# Editing a nanobody against a Streptomyces methyltransferase

The target is a class I SAM-dependent methyltransferase from Streptomyces.

Target sequence: MNVTETIEFLRSNALTFSARPGKLEVVHTMASRVEAAGVPGIFLEAGVAMGGSAIVIARTKARDRPLRLYDVFAMMPPPGDRDDEKSHADHTALLEGVVGREADRIYLEHSGDLLAFTRENMRRVGIDPDEAGIGFVKGLYEDTLRVDEPVAFAHIDCDWYDSVRLCVERIADRISPGGIVLFDDYVVYDGCRRAVHEWLGRDDRFRVIHADRTLAVQRTAG

Starting nanobody, numbered sequentially rather than by an antibody scheme: QVQLQESGGGLVQAGGSLRLSCAASGNLSGVLFYGWYRQAPGKEREFVAGIEGERDTYYADSVKGRFTISRDNAKNTVYLQMNSLKPEDTAVYYCAVLRLGLEASPGSSFYWGQGTQVTVSS

The two are predicted to dock like this:
Amino acid sequence: MNVTETIEFLRSNALTFSARPGKLEVVHTMASRVEAAGVPGIFLEAGVAMGGSAIVIARTKARDRPLRLYDVFAMMPPPGDRDDEKSHADHTALLEGVVGREADRIYLEHSGDLLAFTRENMRRVGIDPDEAGIGFVKGLYEDTLRVDEPVAFAHIDCDWYDSVRLCVERIADRISPGGIVLFDDYVVYDGCRRAVHEWLGRDDRFRVIHADRTLAVQRTAG
Amino acid sequence: QVQLQESGGGLVQAGGSLRLSCAASGNLSGVLFYGWYRQAPGKEREFVAGIEGERDTYYADSVKGRFTISRDNAKNTVYLQMNSLKPEDTAVYYCAVLRLGLEASPGSSFYWGQGTQVTVSS
């Protein structure tokens, strides 16, 4: 199954919140650029849910490239005080089951064991989660996200201000020159955007390379 | 590249108002964000207010309800209206622009002005 067929499978089975064309294709494009440039380090994703974007990353990466997947693998934590009213409303609607999308319904159905569900979804597309260099790291980011090796590609899809800020604090110094950080929620959630702007305002090692519904930055050589 | 010039700083009594201006010039294609930051003596630079597009504004909690960011596209100018000023607002205020990076340009896509001093006396 190639990447195009993989994305079609994910969308047809509502295994991704990214039903509109664009977001998953950008994940593939950015991971591909990192592979083509031979950037050293691991791939990682913060915010995995049902495995949609993680599966695209796994399909795109070189076979021996380590991929680490960070999530609570359960119902997502609530937004914090620095997140806007939309963020809180979206989270409340999800908790109360007042949602209209098939992907939300499937997420809620499996929220008691998203780790098992994500691993099964990988198998459905012919990815062995045990043999593809894929590691699952279950828990809160403050407890689990400690990276002591180079990072070539990071997909930050954890929605809320505090989560995005923490992810950046933990990984920014580890991003190899030429490495890419992709922020899924840049447009949709003010908390994500605020955290990103605060970081980029004080860290001059990164250049914006993509800004259309999501934001990608690349570590410069200097 | 992008050049930024702040103006409008000065000395004001607590409870007073000031309006800062930031004139932007150079290559402004692909601008994603205009912002104001500030740095008080002995402290790190902190975010104050930002604007994306014409009306997508957001603010630090410490200034929300007192400060208003706006822009004039025809003049490539961003403003910060500061009302109900407090002594703790005393800082050097910096204009910033985030733009899509040029492939030939090393370093950050964030551009900074030289700053304008705001002093709020009690």
């Amino acid at each position: 199954m190639n990447v195009t067929e993989t994305i079609e499978f994910l969308r047809s089975n509502a295994l991704t919140f990214s039903a509109r064309p664009g977001k998953l294709e950008v994940v593939h494009t950015m991971a591909s650029r990192v592979e083509a440039a031979g950037v050293p380090g691991i791939f990682l994703e913060a915010g995995v849910a049902m495995g949609g974007s993680a599966i695209v990353i796994a399909r795109t990466k070189a076979r021996d490239r380590p991929l680490r997947l960070y999530d609570v693998f359960a119902m997502m934590p609530p937004p914090g005080d620095r997140d806007d009213e939309k963020s809180h409303a979206d989270h409340t609607a999800l908790l109360e089951g007042v949602v209209g999308r098939e992907a939300d319904r499937i997420y809620l159905e499996h929220s008691g064991d998203l780790l098992a569900f994500t691993r099964e979804n990988m198998r459905r597309v012919g990815i062995d989660p045990d043999e593809a260099g894929i590691g699952f790291v279950k828990g809160l980011y403050e407890d689990t996200l400690r990276v002591d090796e180079p990072v070539a590609f990071a997909h930050i899809d954890c929605d809320w201000y505090d989560s995005v800020r923490l992810c950046v604090e933990r990984i920014a110094d580890r991003i190899s020159p030429g490495g890419i950080v992709l922020f899924d929620d840049y447009v949709v959630y003010d908390g994500c955007r605020r955290a990103v702007h605060e970081w980029l305002g004080r860290d001059d090692r990164f250049r914006v390379i993509h800004a259309d519904r999501t934001l990608a930055v690349q570590r410069t050589a200097g | 590249q992008v050049q930024l010039q702040e103006s409008g700083g000065g000395l004001v009594q607590a409870g007073g108002s000031l309006r800062l201006s930031c004139a932007a010039s150079g290559n402004l294609s692909g601008v994603l964000f205009y912002g104001w930051y500030r740095q008080a003596p002995g402290k790190e630079r902190e975010f104050v207010a930002g604007i994306e597009g014409e009306r997508d504004t957001y603010y630090a909690d410490s200034v929300k309800g007192r400060f208003t960011i706006s822009r004039d596209n025809a003049k490539n100018t961003v403003y910060l209206q500061m009302n109900s000023l407090k002594p703790e607002d005393t800082a050097v205020y910096y204009c910033a622009v985030l733009r899509l990076g040029l492939e030939a340009s090393p370093g950050s896509s964030f551009y900074w002005g030289q700053g304008t001093q705001v002093t709020v006396s009690s």

All structures and binding effects here are computed predictions, with no experimental measurements behind them.

## Step 1: Tyr58Ile and Leu102Gln

The binder's Tyr58, in CDR2, hydrogen-bonds to target His197, while Leu102 in CDR3 grazes target Arg207. The variant ranks far worse than the starting design, which remains the current lead. No reliable binding pose emerges. Losing the hydrogen bond may contribute, but the two edits cannot be separated.

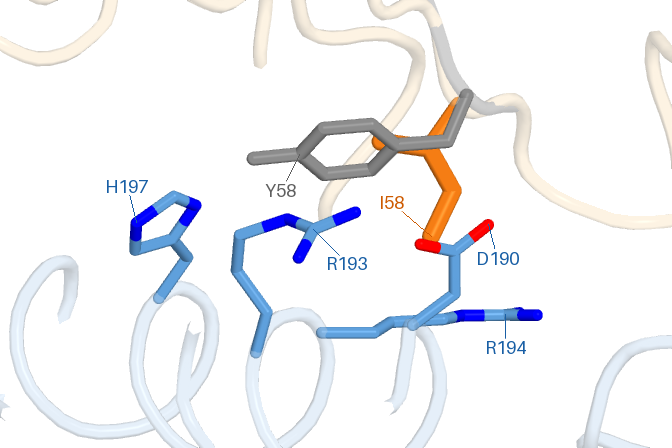
Tyr58Ile overlaid on the earlier pose, with the old side chain gray, the new one orange and target Asp190, Arg193, Arg194 and His197 blue. In every panel, a dashed line is a polar contact in that particular model; the text follows the consensus of the predictions, so the two can differ.

## Step 2: Arg55Gly, Gly107Pro and Ser109Ala

Arg55 in CDR2 has no lasting target contact. In CDR3, Gly107 skims the target around Arg207 and Thr220, and Ser109 rests on target Val208 and hydrogen-bonds to its backbone. This combination ranks worse and is dropped.

Gly55 stays clear, Pro107 makes a backbone hydrogen bond to Thr220, and Ala109 touches target Leu200 and pairs with the backbone of target Phe206. These contacts may not compensate for losing the serine hydroxyl.

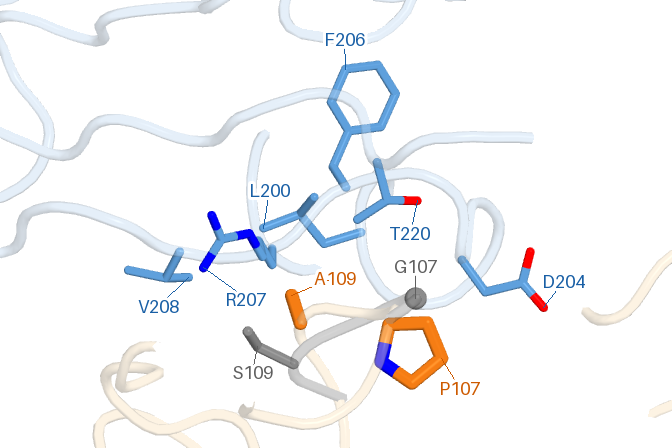
Ser109Ala and Gly107Pro with target Leu200, Phe206, Val208 and Thr220.

## Step 3: Gly101Asp and Phe110Met

In CDR3, Gly101 pairs backbone to backbone with target Val208, and Phe110 lies against Leu200 and Gly201 on a target helix. The pair ranks better and gives a new current lead.

Met110 keeps the Leu200 contact, while Asp101 only brushes target Arg207 and Val208. A flexible methionine may fit the helix more easily, or an acid may suit the nearby arginine, but the contacts do not settle it.

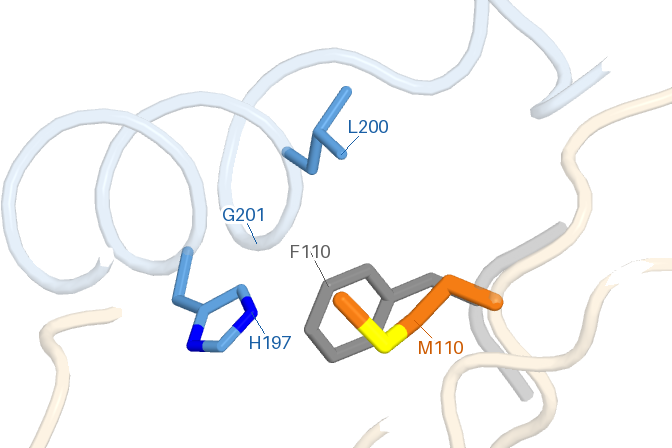
Phe110Met beside target His197, Leu200 and Gly201.

## Step 4: Leu32Ile, Phe33Met and Ala104Gly

In CDR1, Leu32 sits against target Val208 and Ala211, and Phe33 against target His197. Ala104 in CDR3 hardly reaches target Arg207. The result ranks better, so all three edits join the current lead.

The new residues keep the same partners. Elsewhere, binder Phe47 gains contact with His197, and binder Glu52 touches and hydrogen-bonds to target Tyr186. Reshaping CDR1 may let its neighbors settle closer, though no single edit can be credited.

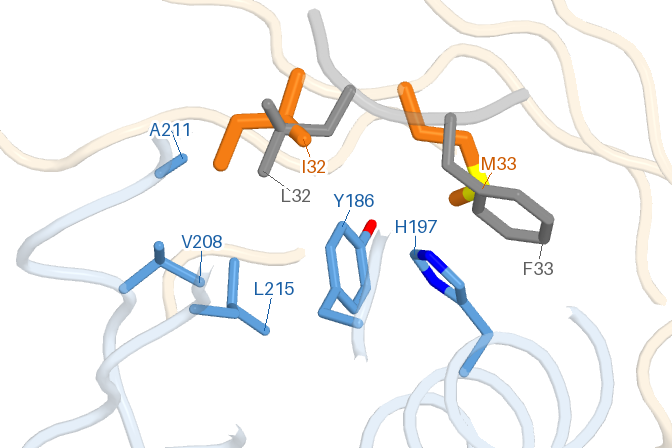
Leu32Ile and Phe33Met with target Tyr186, His197, Val208 and Ala211.

## Step 5: Tyr58Asp, Ser105Asp and Ser109Ala

Tyr58 lies against target Arg193 and His197, hydrogen-bonding to the latter. In CDR3, Ser105 makes a backbone hydrogen bond to target Arg207, and Ser109 contacts both Arg207 and target Val208. The ranking is about the same, and the current lead stays.

Asp58 forms a salt bridge with Arg193, while binder Asp56 and Asp61 lose theirs. Asp105 keeps its backbone bond, and Ala109 trades the Val208 bond for one with target Phe206. Gains and losses may cancel.

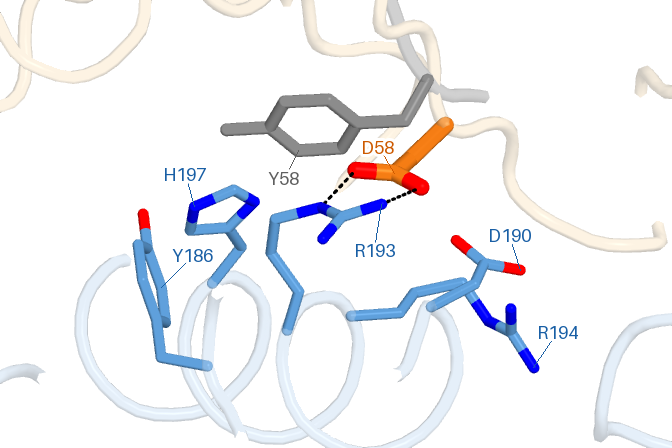
Tyr58Asp among target Asp190, Arg193, Arg194 and His197.

## Step 6: Ile32Phe, Asp101Lys and Met110Tyr

Ile32 touches target Val208 and Ala211, and Met110 touches target Leu200. Asp101 now has a salt bridge with target Arg207 and a backbone bond to Val208. Together the edits rank worse, and none is kept.

Both aromatics retain the old partners, with Phe32 also reaching target Leu215, but binder Leu98, Ser108 and Ser109 each lose a contact. Lys101 keeps the backbone bond while placing a positive charge beside Arg207. Repulsion and crowding are both plausible causes.

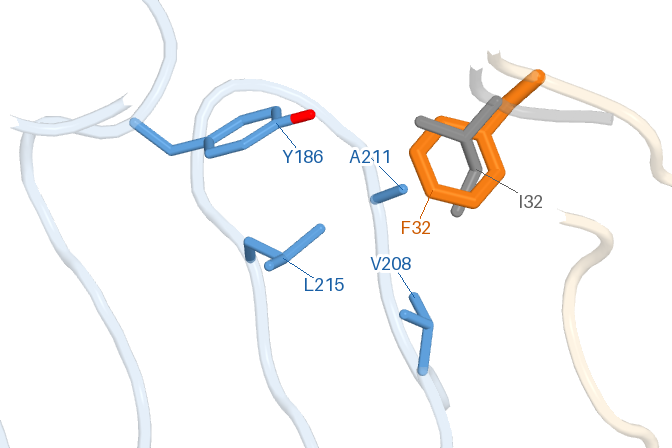
Ile32Phe with target Tyr186, Val208, Ala211 and Leu215.

## Step 7: Tyr58Asn and Ser109Ala

Tyr58 hydrogen-bonds to target His197, and Ser109 to the backbone of target Val208. This variant ranks far worse and is discarded. Asn58 scarcely reaches His197, Ala109 has no stable contact, and binder Glu52 loses target Tyr186. Removing two separate anchors probably loosens the interface.

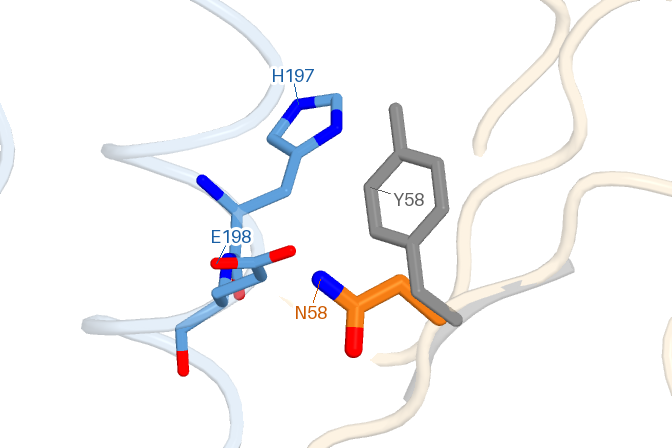
Tyr58Asn near target His197 and Glu198, with the old binder overlaid on the new pose.

## Step 8: Ser109Ala

Ser109 nestles against target Arg207 and Val208 and bonds to the Val208 backbone. On its own, the edit ranks far worse, so serine stays.

Ala109 still touches both residues, but its hydrogen bond runs from its backbone to that of target Phe206. Over in CDR2, Glu52 and Asp56 lose their salt bridges with target Arg193. This suggests that one small hydroxyl helps position the whole binder in the current lead.

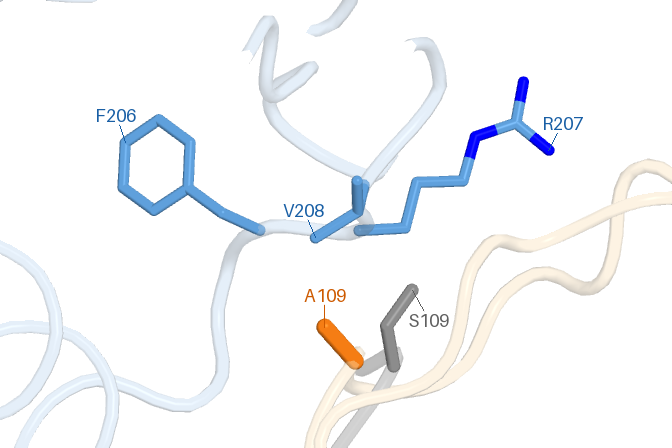
Ser109Ala beside target Phe206, Arg207 and Val208.

## Step 9: Gly104Phe

Gly104 in CDR3 makes only glancing contact with target Arg207. Phenylalanine ranks worse and is not kept. Its ring does settle against Arg207, so the contacts do not explain the drop. The loop may prefer a more flexible residue.

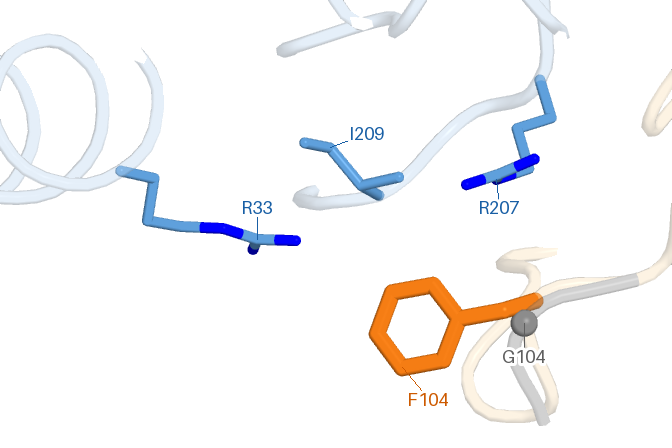
Gly104Phe with target Arg33, Arg207 and Ile209.

## Step 10: Tyr58Asp

Tyr58 still leans on target Arg193 and hydrogen-bonds to target His197. Aspartate alone ranks better and enters the current lead.

Asp58 forms a salt bridge with Arg193, replacing the one from binder Asp56, and binder Phe47 gains contact with target Arg194. The charge pairing apparently outweighs both the lost hydrogen bond and the nearby negative charge of target Asp190. In step 5, Ser109Ala probably masks this benefit.

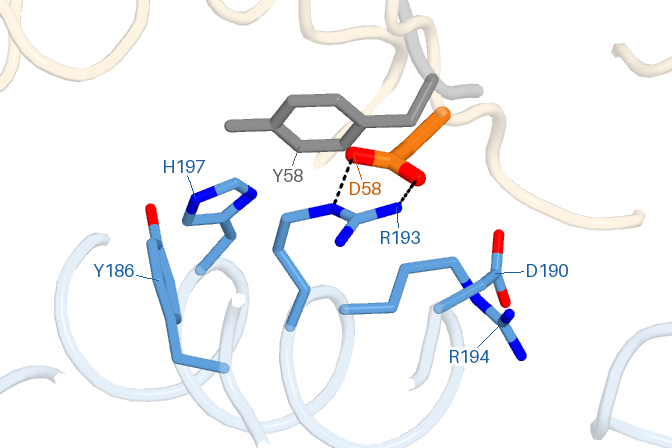
Tyr58Asp with target Asp190, Arg193, Arg194 and His197.

## Step 11: Asp58Tyr, Asp101Glu and Gly107Tyr

Asp58 and Asp101 form salt bridges with target Arg193 and Arg207 respectively, and Gly107 brushes Arg207 and target Thr220. The trio ranks far worse, leaving the current lead in place.

The variant cannot be placed confidently on the target. Undoing step 10 likely costs something, and a longer acid or a bulky replacement for glycine could also distort CDR3.

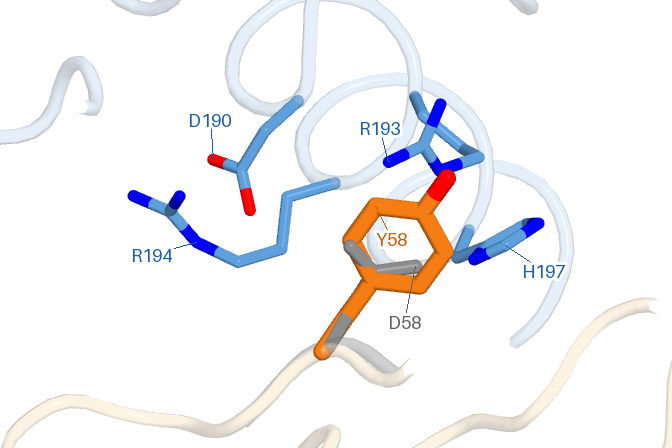
Asp58Tyr overlaid on the earlier pose, near target Asp190, Arg193 and His197.

## Step 12: Ile32Val and Ser109Gly

Ile32 contacts target Tyr186, Val208 and Ala211, while Ser109 holds the Val208 backbone. Trimming both ranks far worse, and neither edit carries forward. There is no dependable pose to inspect. Loss of the hydroxyl echoes step 8, although the smaller valine may contribute too.

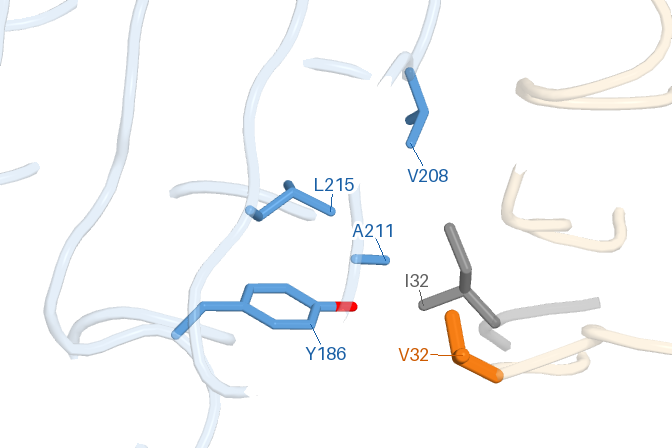
Ile32Val with target Tyr186, Val208, Ala211 and Leu215.

## Step 13: Glu52Leu and Ser108Arg

Glu52 in CDR2 lies against target His197 and Arg193, forming a salt bridge with the latter. Ser108 in CDR3 touches target Asp204. The variant ranks better and becomes the current lead.

Leu52 fits against target Tyr186 and Arg193, while Arg108 only grazes target Arg207. Binder Leu102 gains target Ile209, and binder Asp101 exchanges its Arg207 salt bridge for a backbone hydrogen bond. With Asp58 already pairing with Arg193, a hydrophobic residue may serve position 52 better than another acid, though neither edit is tested alone.

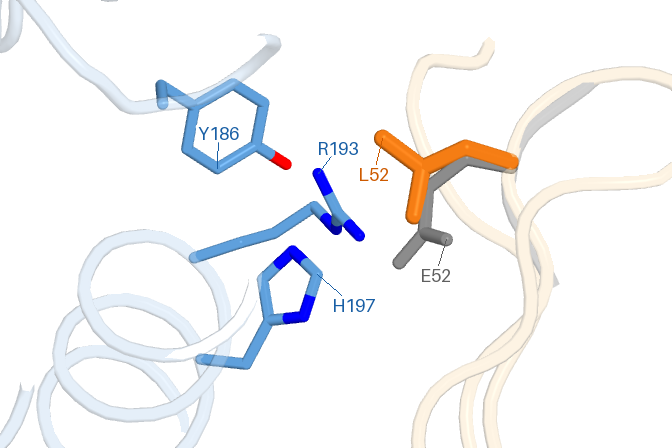
Glu52Leu beside target Tyr186, Arg193 and His197.

## Step 14: Gly53Asn, Glu103Ser and Ser109Ala

Gly53 in CDR2 has no persistent partner, Glu103 in CDR3 skims target Arg207, and Ser109 bonds to target Val208. The ranking hardly moves, so the current lead is retained.

Asn53 and Ser103 make no stable contacts, and Ala109 again pairs with the backbone of target Phe206. Binder Asp58 gains a hydrogen bond to target His197, which may offset the missing hydroxyl. The cost of Ser109Ala seems to depend on context.

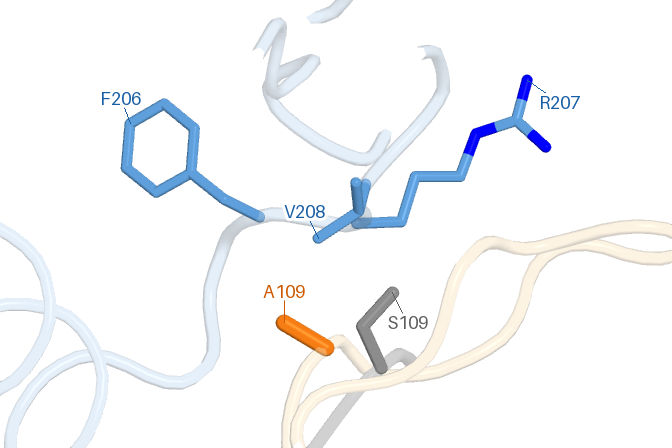
Ser109Ala with target Phe206, Arg207 and Val208.

## Step 15: Asp101Thr and Gly104Gln

Asp101 makes backbone hydrogen bonds to target Arg207 and Val208, and Gly104 lightly touches Arg207. This pair ranks about level with the current lead and is not adopted. Thr101 preserves the Val208 bond, and Gln104 finds no steady partner. In this design, position 101 appears to work mainly through its backbone.

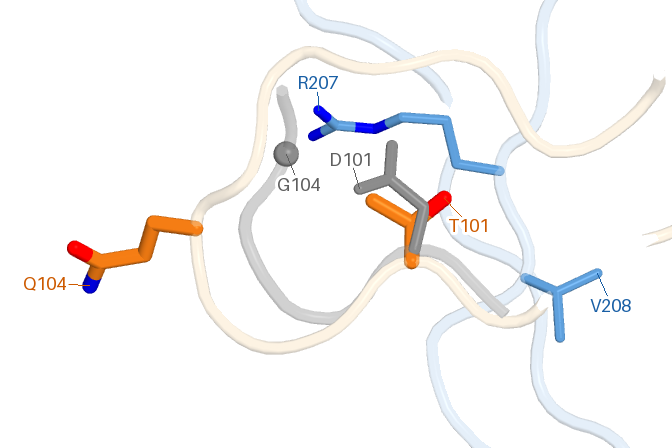
Asp101Thr and Gly104Gln near target Arg207 and Val208.

## What this target wants from a binder

The best design comes from step 13. It carries Leu32Ile, Phe33Met, Glu52Leu, Tyr58Asp, Gly101Asp, Ala104Gly, Ser108Arg and Phe110Met, ranks far better than the start, and has a confidently predicted interface.

Final sequence: QVQLQESGGGLVQAGGSLRLSCAASGNLSGVIMYGWYRQAPGKEREFVAGILGERDTDYADSVKGRFTISRDNAKNTVYLQMNSLKPEDTAVYYCAVLRLDLEGSPGRSMYWGQGTQVTVSS

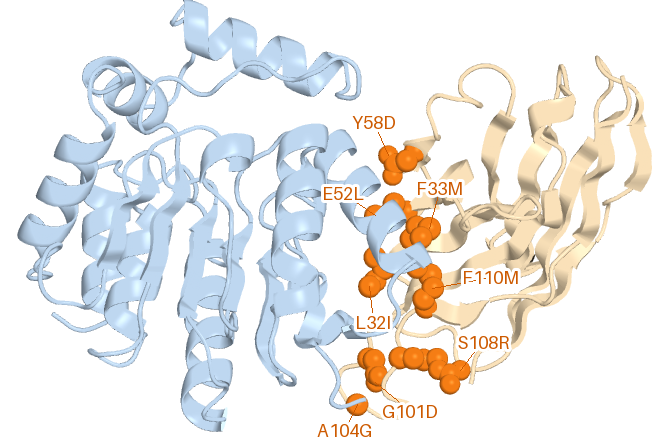
The final complex, with the target pale blue, the binder pale orange and side chains that differ from the start as orange spheres.

On the target's helical patch, the predictions favor aspartate at binder position 58 facing Arg193, the only gain traced to a single edit. The best design also places hydrophobic Leu52, Met33 and Met110 against target Tyr186, His197 and Leu200 respectively, supported by framework Tyr37, Phe47 and Trp112.

Along the target strand, they favor aliphatic side chains at binder positions 32, 98 and 100 around Val208, with hydrogen bonds to its backbone from position 101 and the Ser109 hydroxyl.

They disfavor phenylalanine at 104 and the removal of Ser109, which breaks even only in variants that also carry Asp58. Lysine at 101, aromatics at 32 and 110, and replacements for Gly107 are less certain liabilities, since each is tested only alongside other edits.